# Walking an Antibody Across the Surface of CopZ

The target is CopZ, a small bacterial protein that carries copper inside the cell. The binder is an antibody Fv, a heavy and a light variable domain. Every structure and outcome below comes from a structural model: likely, perhaps, but computed and never measured.

Target, CopZ: MNQEPRKQAFQITGMTCGHCKSAVESAIRATDGVTAAQVDLKAGKAVVEGQFVDKSIMASVEEAGYEAVASN

Starting antibody, heavy then light chain: VH: EVQLVQSGGGLVKPGGSLRLSCAASGITDDMRIMSWVRQAPGKGLEWVSVIYSGDITFYADSVKGRFTISRDNSKNTLYLQMNSLRAEDTAVYYCARRERERLPSAALDYWGQGTLVTVSS VL: DIQMTQSPSSLSASVGDRVTITCRASQSIGTRLNWYQQKPGKAPKLLIYAASNLASGVPSRFSGSGSETEFTLTISSLHPDDFATYYCQQKNKGHPLTFGQGTKVEIK

Folding the sequences together gives this model.
Amino acid sequence: MNQEPRKQAFQITGMTCGHCKSAVESAIRATDGVTAAQVDLKAGKAVVEGQFVDKSIMASVEEAGYEAVASN
Amino acid sequence: EVQLVQSGGGLVKPGGSLRLSCAASGITDDMRIMSWVRQAPGKGLEWVSVIYSGDITFYADSVKGRFTISRDNSKNTLYLQMNSLRAEDTAVYYCARRERERLPSAALDYWGQGTLVTVSS
Amino acid sequence: DIQMTQSPSSLSASVGDRVTITCRASQSIGTRLNWYQQKPGKAPKLLIYAASNLASGVPSRFSGSGSETEFTLTISSLHPDDFATYYCQQKNKGHPLTFGQGTKVEIK
């Protein structure tokens, strides 16, 4: 059964600057199955597209020095 | 300074169980990202498991379903519960920690002393 | 999974020699490559993180370079204390981490 790519929002804590945004986007984009990621620094949110497991996104963000939880 | 002190190894028969412990000191926050890495006698390093904040866990395929990583932050202790042990699980097991935040490379900069697990008839 | 291949598997060298160990990744990993030193009977010790950064307390004779798929660890002038096995390790795309098979350096 084929499904469209997932689109999932995450709430990110600890981002305070522009280079933080770039670091989080880089980490998420390097995660297996991710095809797109956009971070909104002011909202503290990331929107991630692709075929991925939410736990892997949260782990990648933590490895970059921040914390993430899935949100909707 | 972070120190990791391990315990709980030993000799066990195939099919048996052991629980490894890794007590951390010098931690300024929760144990955050903690890993188990093993090394079979005369062999290289093999990653086993990792635990992240919120108890998000991952396992090597060779141990999935048999090993469980967990921690107790009130005791600053990491655990590896090993069930259904096999001869190929014989190794020195290390706990390891990533201390430096914002390191994109996932470097393991603190290691325990290693605990030998021998699985033999 | 990302395979890490080290070369050589072992080498012998004299005190004072320049030693170079290479590590190749089966796919691009950016600079997400770490190097460890392990002496017999001891836990591994981090030497280099993120391809080229010296870890705390590591002598400046150690250096790392490379990106994407090819990385090197260099010891500019080998010391007796540098007898050990060296491992590269990557963390990219999901989990697992993977290690190279190791390079044993013996001092003549």

## The site on CopZ

Binder residues carry the prefix H: or L:, and residues without one belong to CopZ. Numbers run sequentially along each chain, not in an antibody numbering scheme. At each step the mutations go into "the parent", meaning the best design so far.

The starting antibody sits mainly on a CopZ helix that includes Lys55, Met58, Ala59, Glu62 and Glu63. H:Arg32 forms a salt bridge with Glu62, and H:Ile33 packs against Glu62 and Glu63. H:Tyr52 lies over Ala59 and both glutamates, with a hydrogen bond to Glu63. H:Ser53 bonds to Glu62 through backbone and side chain. H:Ile56 and H:Phe58 cover the Lys55 end. From the third loops, H:Arg98 and L:Lys91 reach Glu63, and H:Arg102 reaches Tyr66.

## CDR-H2 along the helix

Step 1: introduced into the parent, H:I56Y + H:F58Y + L:K93G produces a predicted loss in binding, so the parent stands. H:Ile56 had packed on Lys55 and Met58, H:Phe58 on Lys55 and Ala59, while L:Lys93, in CDR-L3, only grazed Ala30 and Asp32. The model offers no dependable placement for the replacements. Polarity may matter, since both tyrosines bring a hydroxyl to a greasy contact, but the three mutations cannot be separated.

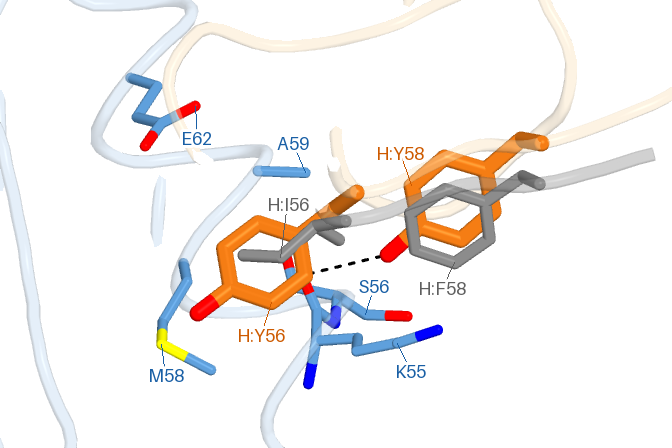
H:I56Y and H:F58Y in close-up, old side chains gray, new ones orange, and target residues Lys55, Ser56, Met58, Ala59 and Glu62 blue. In every panel, a dashed line is a polar contact in that particular model; only those that persist from model to model count as bonds in the text.

Step 2 is H:T57Y, and the predicted call is no difference; the parent is kept. H:Thr57 sits in CDR-H2 and touches CopZ through its backbone, which hydrogen-bonds to Lys55. Tyrosine keeps that bond. The side chain probably matters little here because the backbone makes the contact.

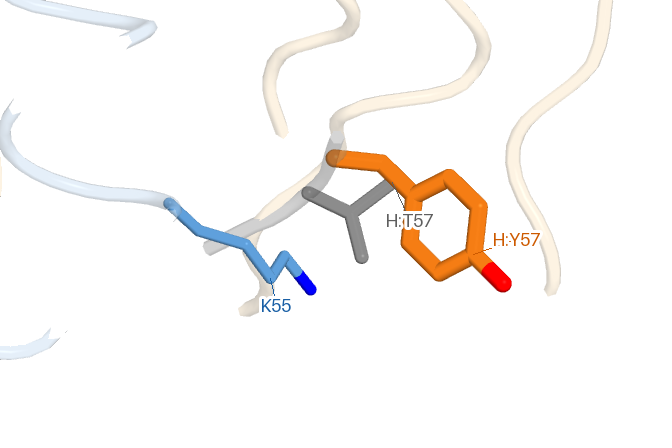
H:T57Y in close-up with target residue Lys55.

Step 3 turns to H:S53Y, and predicted binding worsens, leaving the parent unchanged. H:Ser53 gives Glu62 two hydrogen bonds, one from its backbone and one from its side chain. With tyrosine, neither can be placed with confidence. Size is the likely problem: a large ring replaces a very small side chain that sits close to the helix.

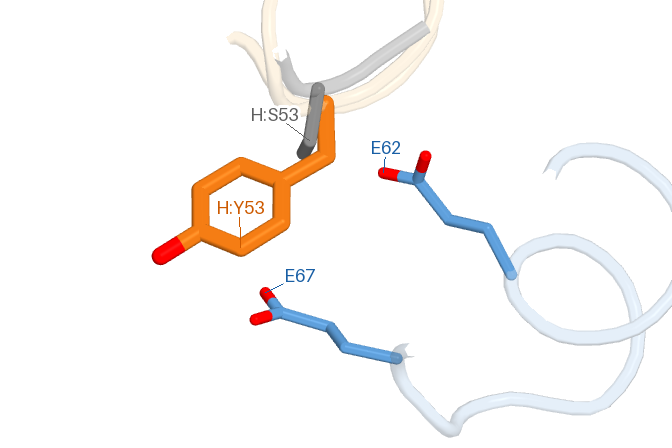
H:S53Y laid onto the earlier design's pose, with target residues Glu62 and Glu67.

## CDR-H1 and CDR-H2 side by side

Step 4: with H:R32H, the antibody is predicted to bind CopZ more loosely, and the parent remains. H:Arg32, in CDR-H1, holds Glu62 by a salt bridge. Histidine is shorter and often uncharged at neutral pH, so it is probably a weaker partner for an acidic residue. The model finds no reliable contact for it.

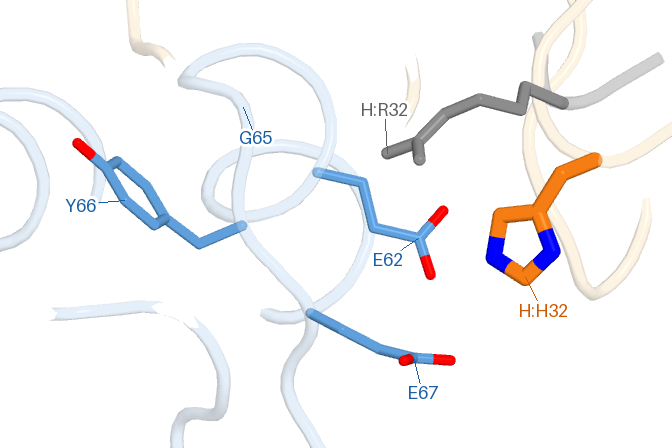
H:R32H in close-up with target residues Glu62, Gly65, Tyr66 and Glu67.

Step 5: introduced into the parent, H:S53T + H:F58I produces a predicted loss in binding, and neither mutation is carried forward. Threonine could in principle still hydrogen-bond to Glu62 as serine does, but it is bulkier. Isoleucine stays greasy at the spot facing Lys55 and Ala59 but gives up the aromatic ring. Neither new contact is modelled reliably, and the pair leaves the blame undivided.

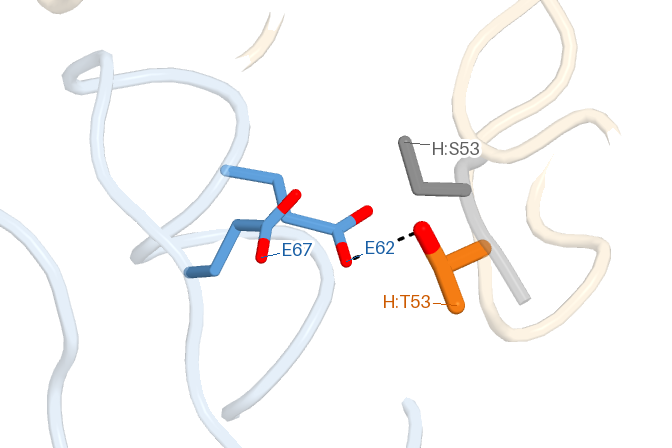
H:S53T in close-up with target residues Glu62 and Glu67.

Step 6 is H:Y52R + H:F58I + H:L103F, and the predicted call is worse; the parent stays. H:Tyr52 had packed on Ala59, Glu62 and Glu63 and bonded to Glu63, H:Phe58 had covered Lys55 and Ala59, and H:Leu103, in CDR-H3, had brushed Glu63. None of the replacements settles into a trustworthy position. Two aromatic rings leave CDR-H2 at once, which may be costly, though the set does not show which change hurts.

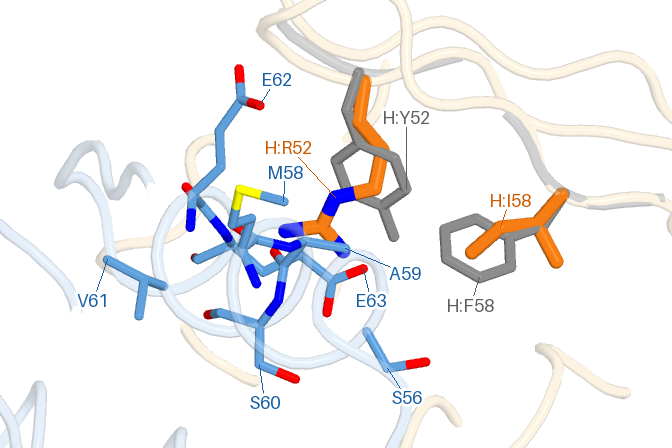
H:Y52R and H:F58I laid onto the earlier design's pose, with target residues Ser56, Met58, Ala59, Ser60, Val61, Glu62 and Glu63.

Step 7 brings in H:I33E + L:R32G, and predicted binding worsens, so the parent is retained. H:Ile33 packs against Glu62 and Glu63, and L:Arg32, in CDR-L1, makes only passing contact with Ser26 and Ala30. A glutamate at H:33 would put negative charge beside two target glutamates, a plausible source of repulsion. The light-chain change may contribute too.

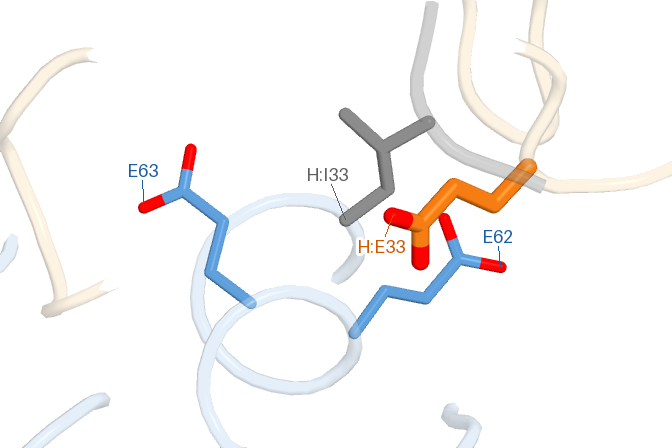
H:I33E in close-up with target residues Glu62 and Glu63.

## CDR-H2 and CDR-H3 together

Step 8: with H:I56Q + H:R98H, the antibody is predicted to bind CopZ more loosely, and the parent holds its place. H:Ile56 loses its greasy side chain over Lys55 and Met58, and H:Arg98, in CDR-H3, loses the long side chain that lay against Glu63. Polar glutamine probably suits the first spot less well, but the two effects are not isolated.

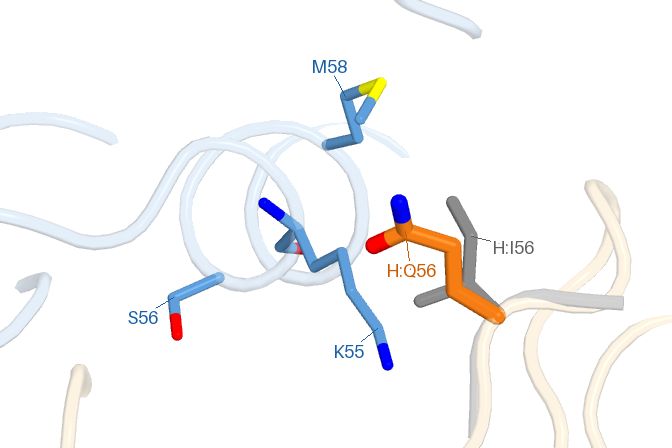
H:I56Q laid onto the earlier design's pose, with target residues Lys55, Ser56 and Met58.

Step 9: introduced into the parent, H:Y52L + H:R102P + H:L103M produces a predicted loss in binding, and the parent is unchanged. Leucine can pack, but it cannot replace the tyrosine's hydrogen bond to Glu63. That may explain part of the loss. H:Arg102 also gives up its packing on Tyr66, and H:Leu103 had little contact to lose.

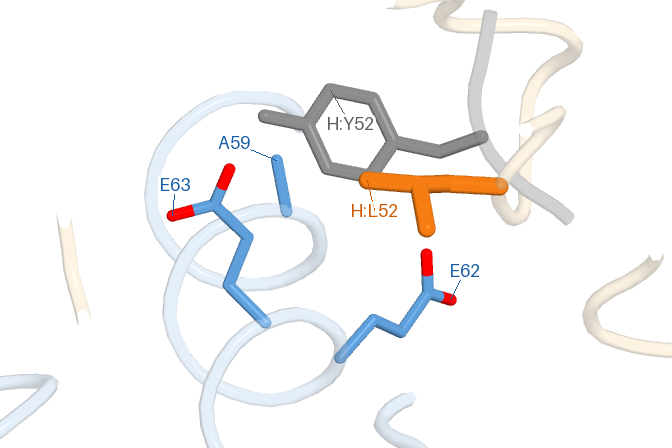
H:Y52L in close-up with target residues Ala59, Glu62 and Glu63.

Step 10 is H:E101G + H:L103R, and the predicted call is better; both mutations join the parent. H:Glu101, in CDR-H3, had no steady contact with CopZ, and its glycine replacement grazes Gly65. H:Arg103 lightly touches Glu63 and Ala64. Removing a negative charge and adding a positive one near an acidic surface is a reasonable explanation, although the new contacts are thin and the two changes arrive together.

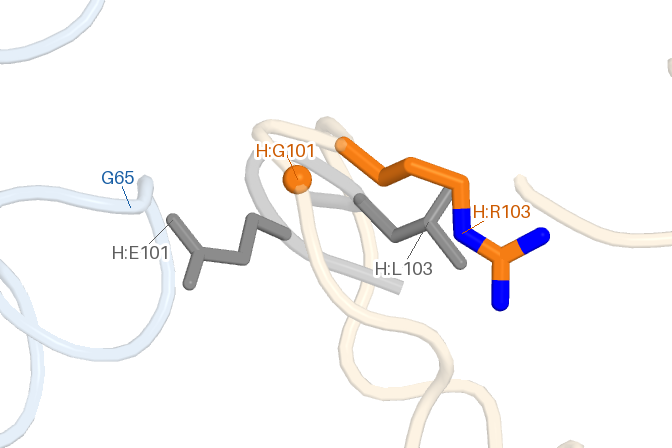
H:E101G and H:L103R in close-up with target residue Gly65.

Step 11 tries H:F58Y + L:A55Q + L:G94S, and predicted binding worsens, so all three are dropped. H:Tyr58 now only brushes Ser56, where phenylalanine packed on Lys55 and Ala59. Nearby, H:Ile56 loses Met58, H:Thr57 loses its backbone bond to Lys55, and H:Arg102 no longer packs on Gly65. L:Gly94 gives up a faint touch on Asp32, and L:55 has no steady contact before or after. The added hydroxyl may disturb the greasy packing at H:58, but the set cannot prove it.

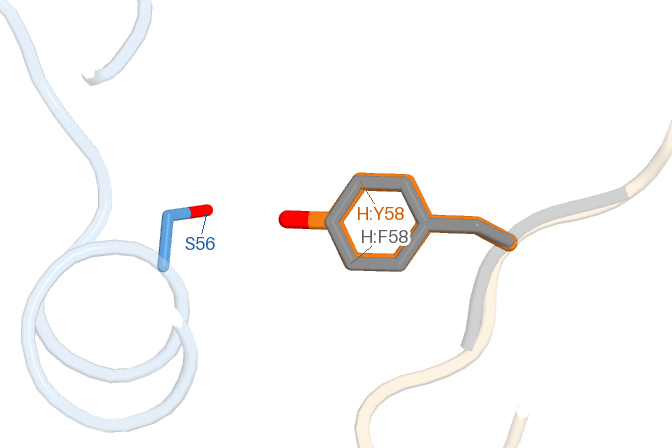
H:F58Y with the old binder laid onto the new pose, and target residue Ser56.

Step 12: with H:F58Y + H:R102P + L:P96I, the antibody is predicted to bind CopZ more tightly, and all three mutations are carried forward. In this parent, H:Arg102 packs on Ala64, Gly65 and Tyr66 and its side chain bonds to the backbone of Gly65; proline merely skims Ala23 and Ala64. H:Tyr58 touches lightly, and L:96 makes no steady contact in either form. The gains lie next door: H:Arg100 bonds to the backbone of Glu62, H:Gly101 pairs backbone to backbone with Glu63, and H:Pro104 packs on Glu63. These outweigh the lost H:Thr57 bond, perhaps because the smaller proline leaves its neighbours more room.

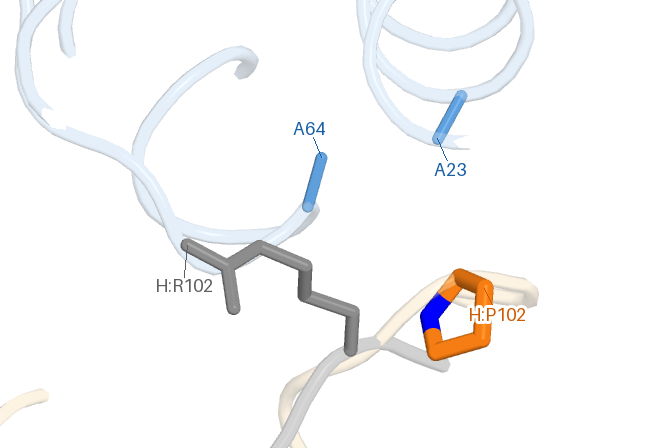
H:R102P with the old binder laid onto the new pose, and target residues Ala23 and Ala64.

## CDR-H1 and CDR-H2 at the glutamates

Step 13: introduced into the parent, H:I33K + H:I56R produces a large predicted loss in binding, and the parent stays. H:Ile33 had packed on Glu62 and Glu63, H:Ile56 on Lys55. Both greasy side chains become charged, and neither finds a dependable place. Lost hydrophobic packing is the likeliest shared cause, even though lysine's charge is opposite to that of the glutamates.

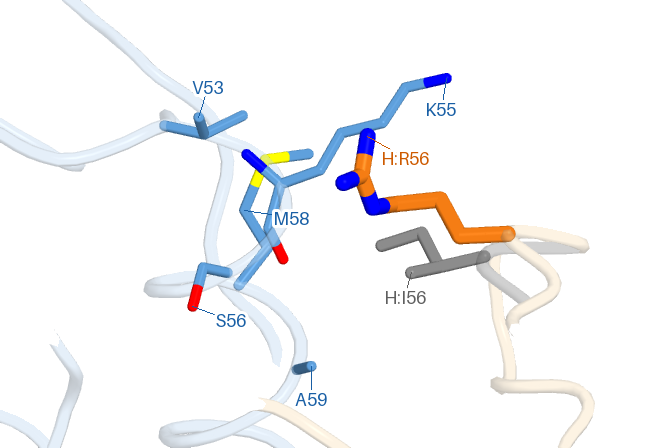
H:I56R laid onto the earlier design's pose, with target residues Val53, Lys55, Ser56, Met58 and Ala59.

Step 14 is H:Y52R alone, and the predicted call is far worse; the parent is kept. This isolates a change seen earlier only in company. Arginine should be attracted to Glu62 and Glu63, yet that does not make up for the tyrosine. The loss of its aromatic packing on Ala59 and the glutamates is a likely reason.

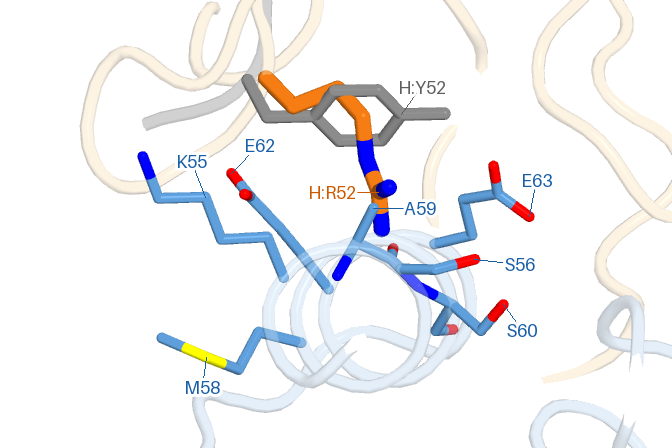
H:Y52R laid onto the earlier design's pose, with target residues Lys55, Ser56, Met58, Ala59, Ser60, Glu62 and Glu63.

## CDR-H3 and the rim of CDR-H1

Step 15 makes the single mutation H:R98I, and predicted binding improves, so isoleucine enters the parent. This is surprising, because H:Arg98 had a salt bridge with Glu63 and H:Ile98 has no steady contact at all. Elsewhere, H:Arg100 now packs on Glu63 and the backbone of L:Gly94 bonds to Asp32. One arginine may be standing in for another at Glu63, but the contacts explain the gain only in part.

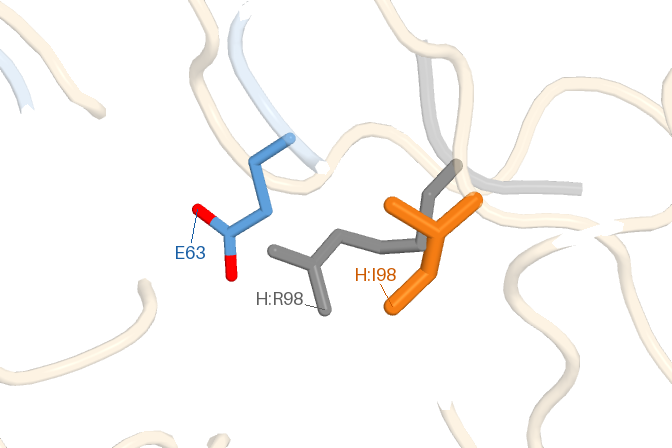
H:R98I in close-up with target residue Glu63.

Step 16: with H:I33L + H:G101L + H:P104L, the antibody is predicted to bind CopZ much more loosely, and the parent is unchanged. H:Leu33 still packs on Glu62 and Glu63, and H:Leu101 keeps its backbone pairing with Glu63. H:Leu104, however, shifts from Glu63 and Ala64 to Ser26, Ala27 and Ala64, and H:Arg100 loses its packing on Glu63. Added bulk in CDR-H3 may be responsible, though the contacts alone do not account for so large a drop.

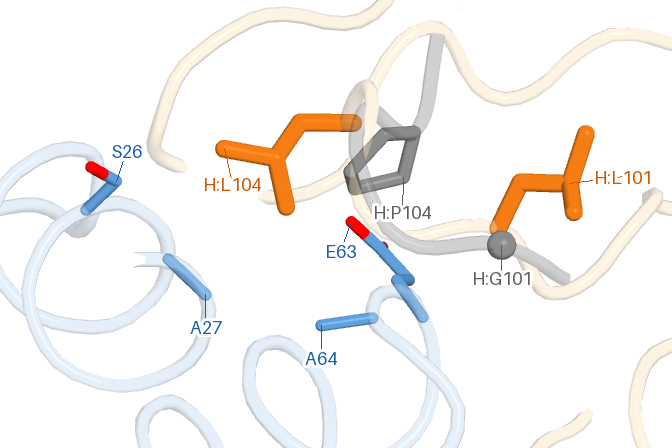
H:G101L and H:P104L in close-up with target residues Ser26, Ala27, Glu63 and Ala64.

Step 17: introduced into the parent, H:D29S produces no net change in predicted binding, and the parent stays as it was. H:Asp29 lies in CDR-H1 but has no steady contact with CopZ, and neither does the serine. Losing a charge this far from the target probably costs little.

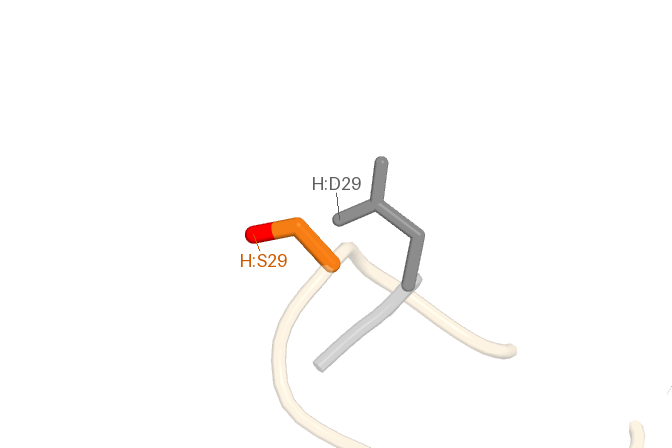
H:D29S in close-up, with no target residue close enough to be drawn.

## The finished design

The best design is therefore the parent from step 15. It carries H:F58Y, H:R98I, H:E101G, H:R102P, H:L103R and L:P96I, and is predicted to bind far better than the starting antibody.

Final antibody, heavy then light chain: VH: EVQLVQSGGGLVKPGGSLRLSCAASGITDDMRIMSWVRQAPGKGLEWVSVIYSGDITYYADSVKGRFTISRDNSKNTLYLQMNSLRAEDTAVYYCARIERGPRPSAALDYWGQGTLVTVSS VL: DIQMTQSPSSLSASVGDRVTITCRASQSIGTRLNWYQQKPGKAPKLLIYAASNLASGVPSRFSGSGSETEFTLTISSLHPDDFATYYCQQKNKGHILTFGQGTKVEIK

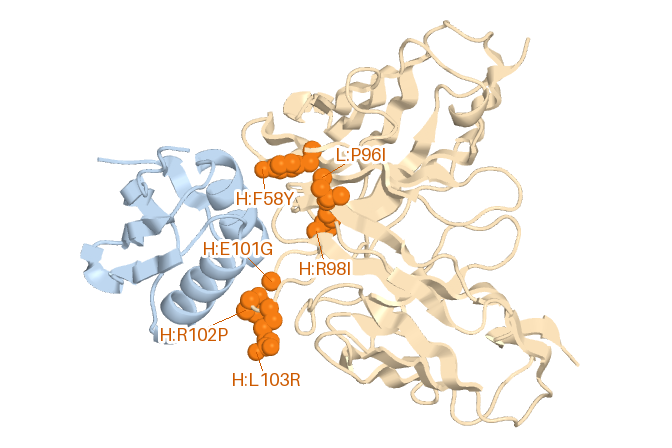
The whole final complex, target pale blue and binder pale orange, with side chains that differ from the start as orange spheres.

## What CopZ wants from a binder

The predictions favor a binder centred on Glu62 and Glu63. H:52 wants tyrosine: arginine alone is far worse there, and leucine appears only in a losing set. H:53 wants a small side chain that can hydrogen-bond to Glu62; tyrosine fails alone, while threonine was tested only alongside another change. H:32 wants arginine, whose modelled partner in the final complex is Glu67 rather than Glu62.

H:33 and H:56 appear to want greasy side chains, since every charged or polar replacement falls in a losing set, though never alone. H:58 is unsettled: tyrosine appears in both losing and winning sets. H:57 and H:29 look tolerant of the one change each received.

In CDR-H3, the predictions favor isoleucine at H:98 and, as part of winning groups, glycine at H:101, proline at H:102 and arginine at H:103. H:Arg100 then reaches Glu62, Glu63 and Gly65, while H:Pro104 packs on Glu63 and Ala64. On the light chain, L:Lys91 forms a salt bridge with Glu63, L:Lys93 lies along Ala30 to Asp32, and L:His95 meets Ser56, Ala59, Ser60 and Glu63. L:91 and L:95 were never varied, so their value is inferred from contacts alone.

What to avoid, on these predictions, is bulk at H:53, negative charge facing the glutamates, and the assumption that more positive charge always helps. Arginine at H:52 and the gain from removing H:Arg98 both argue against that shortcut.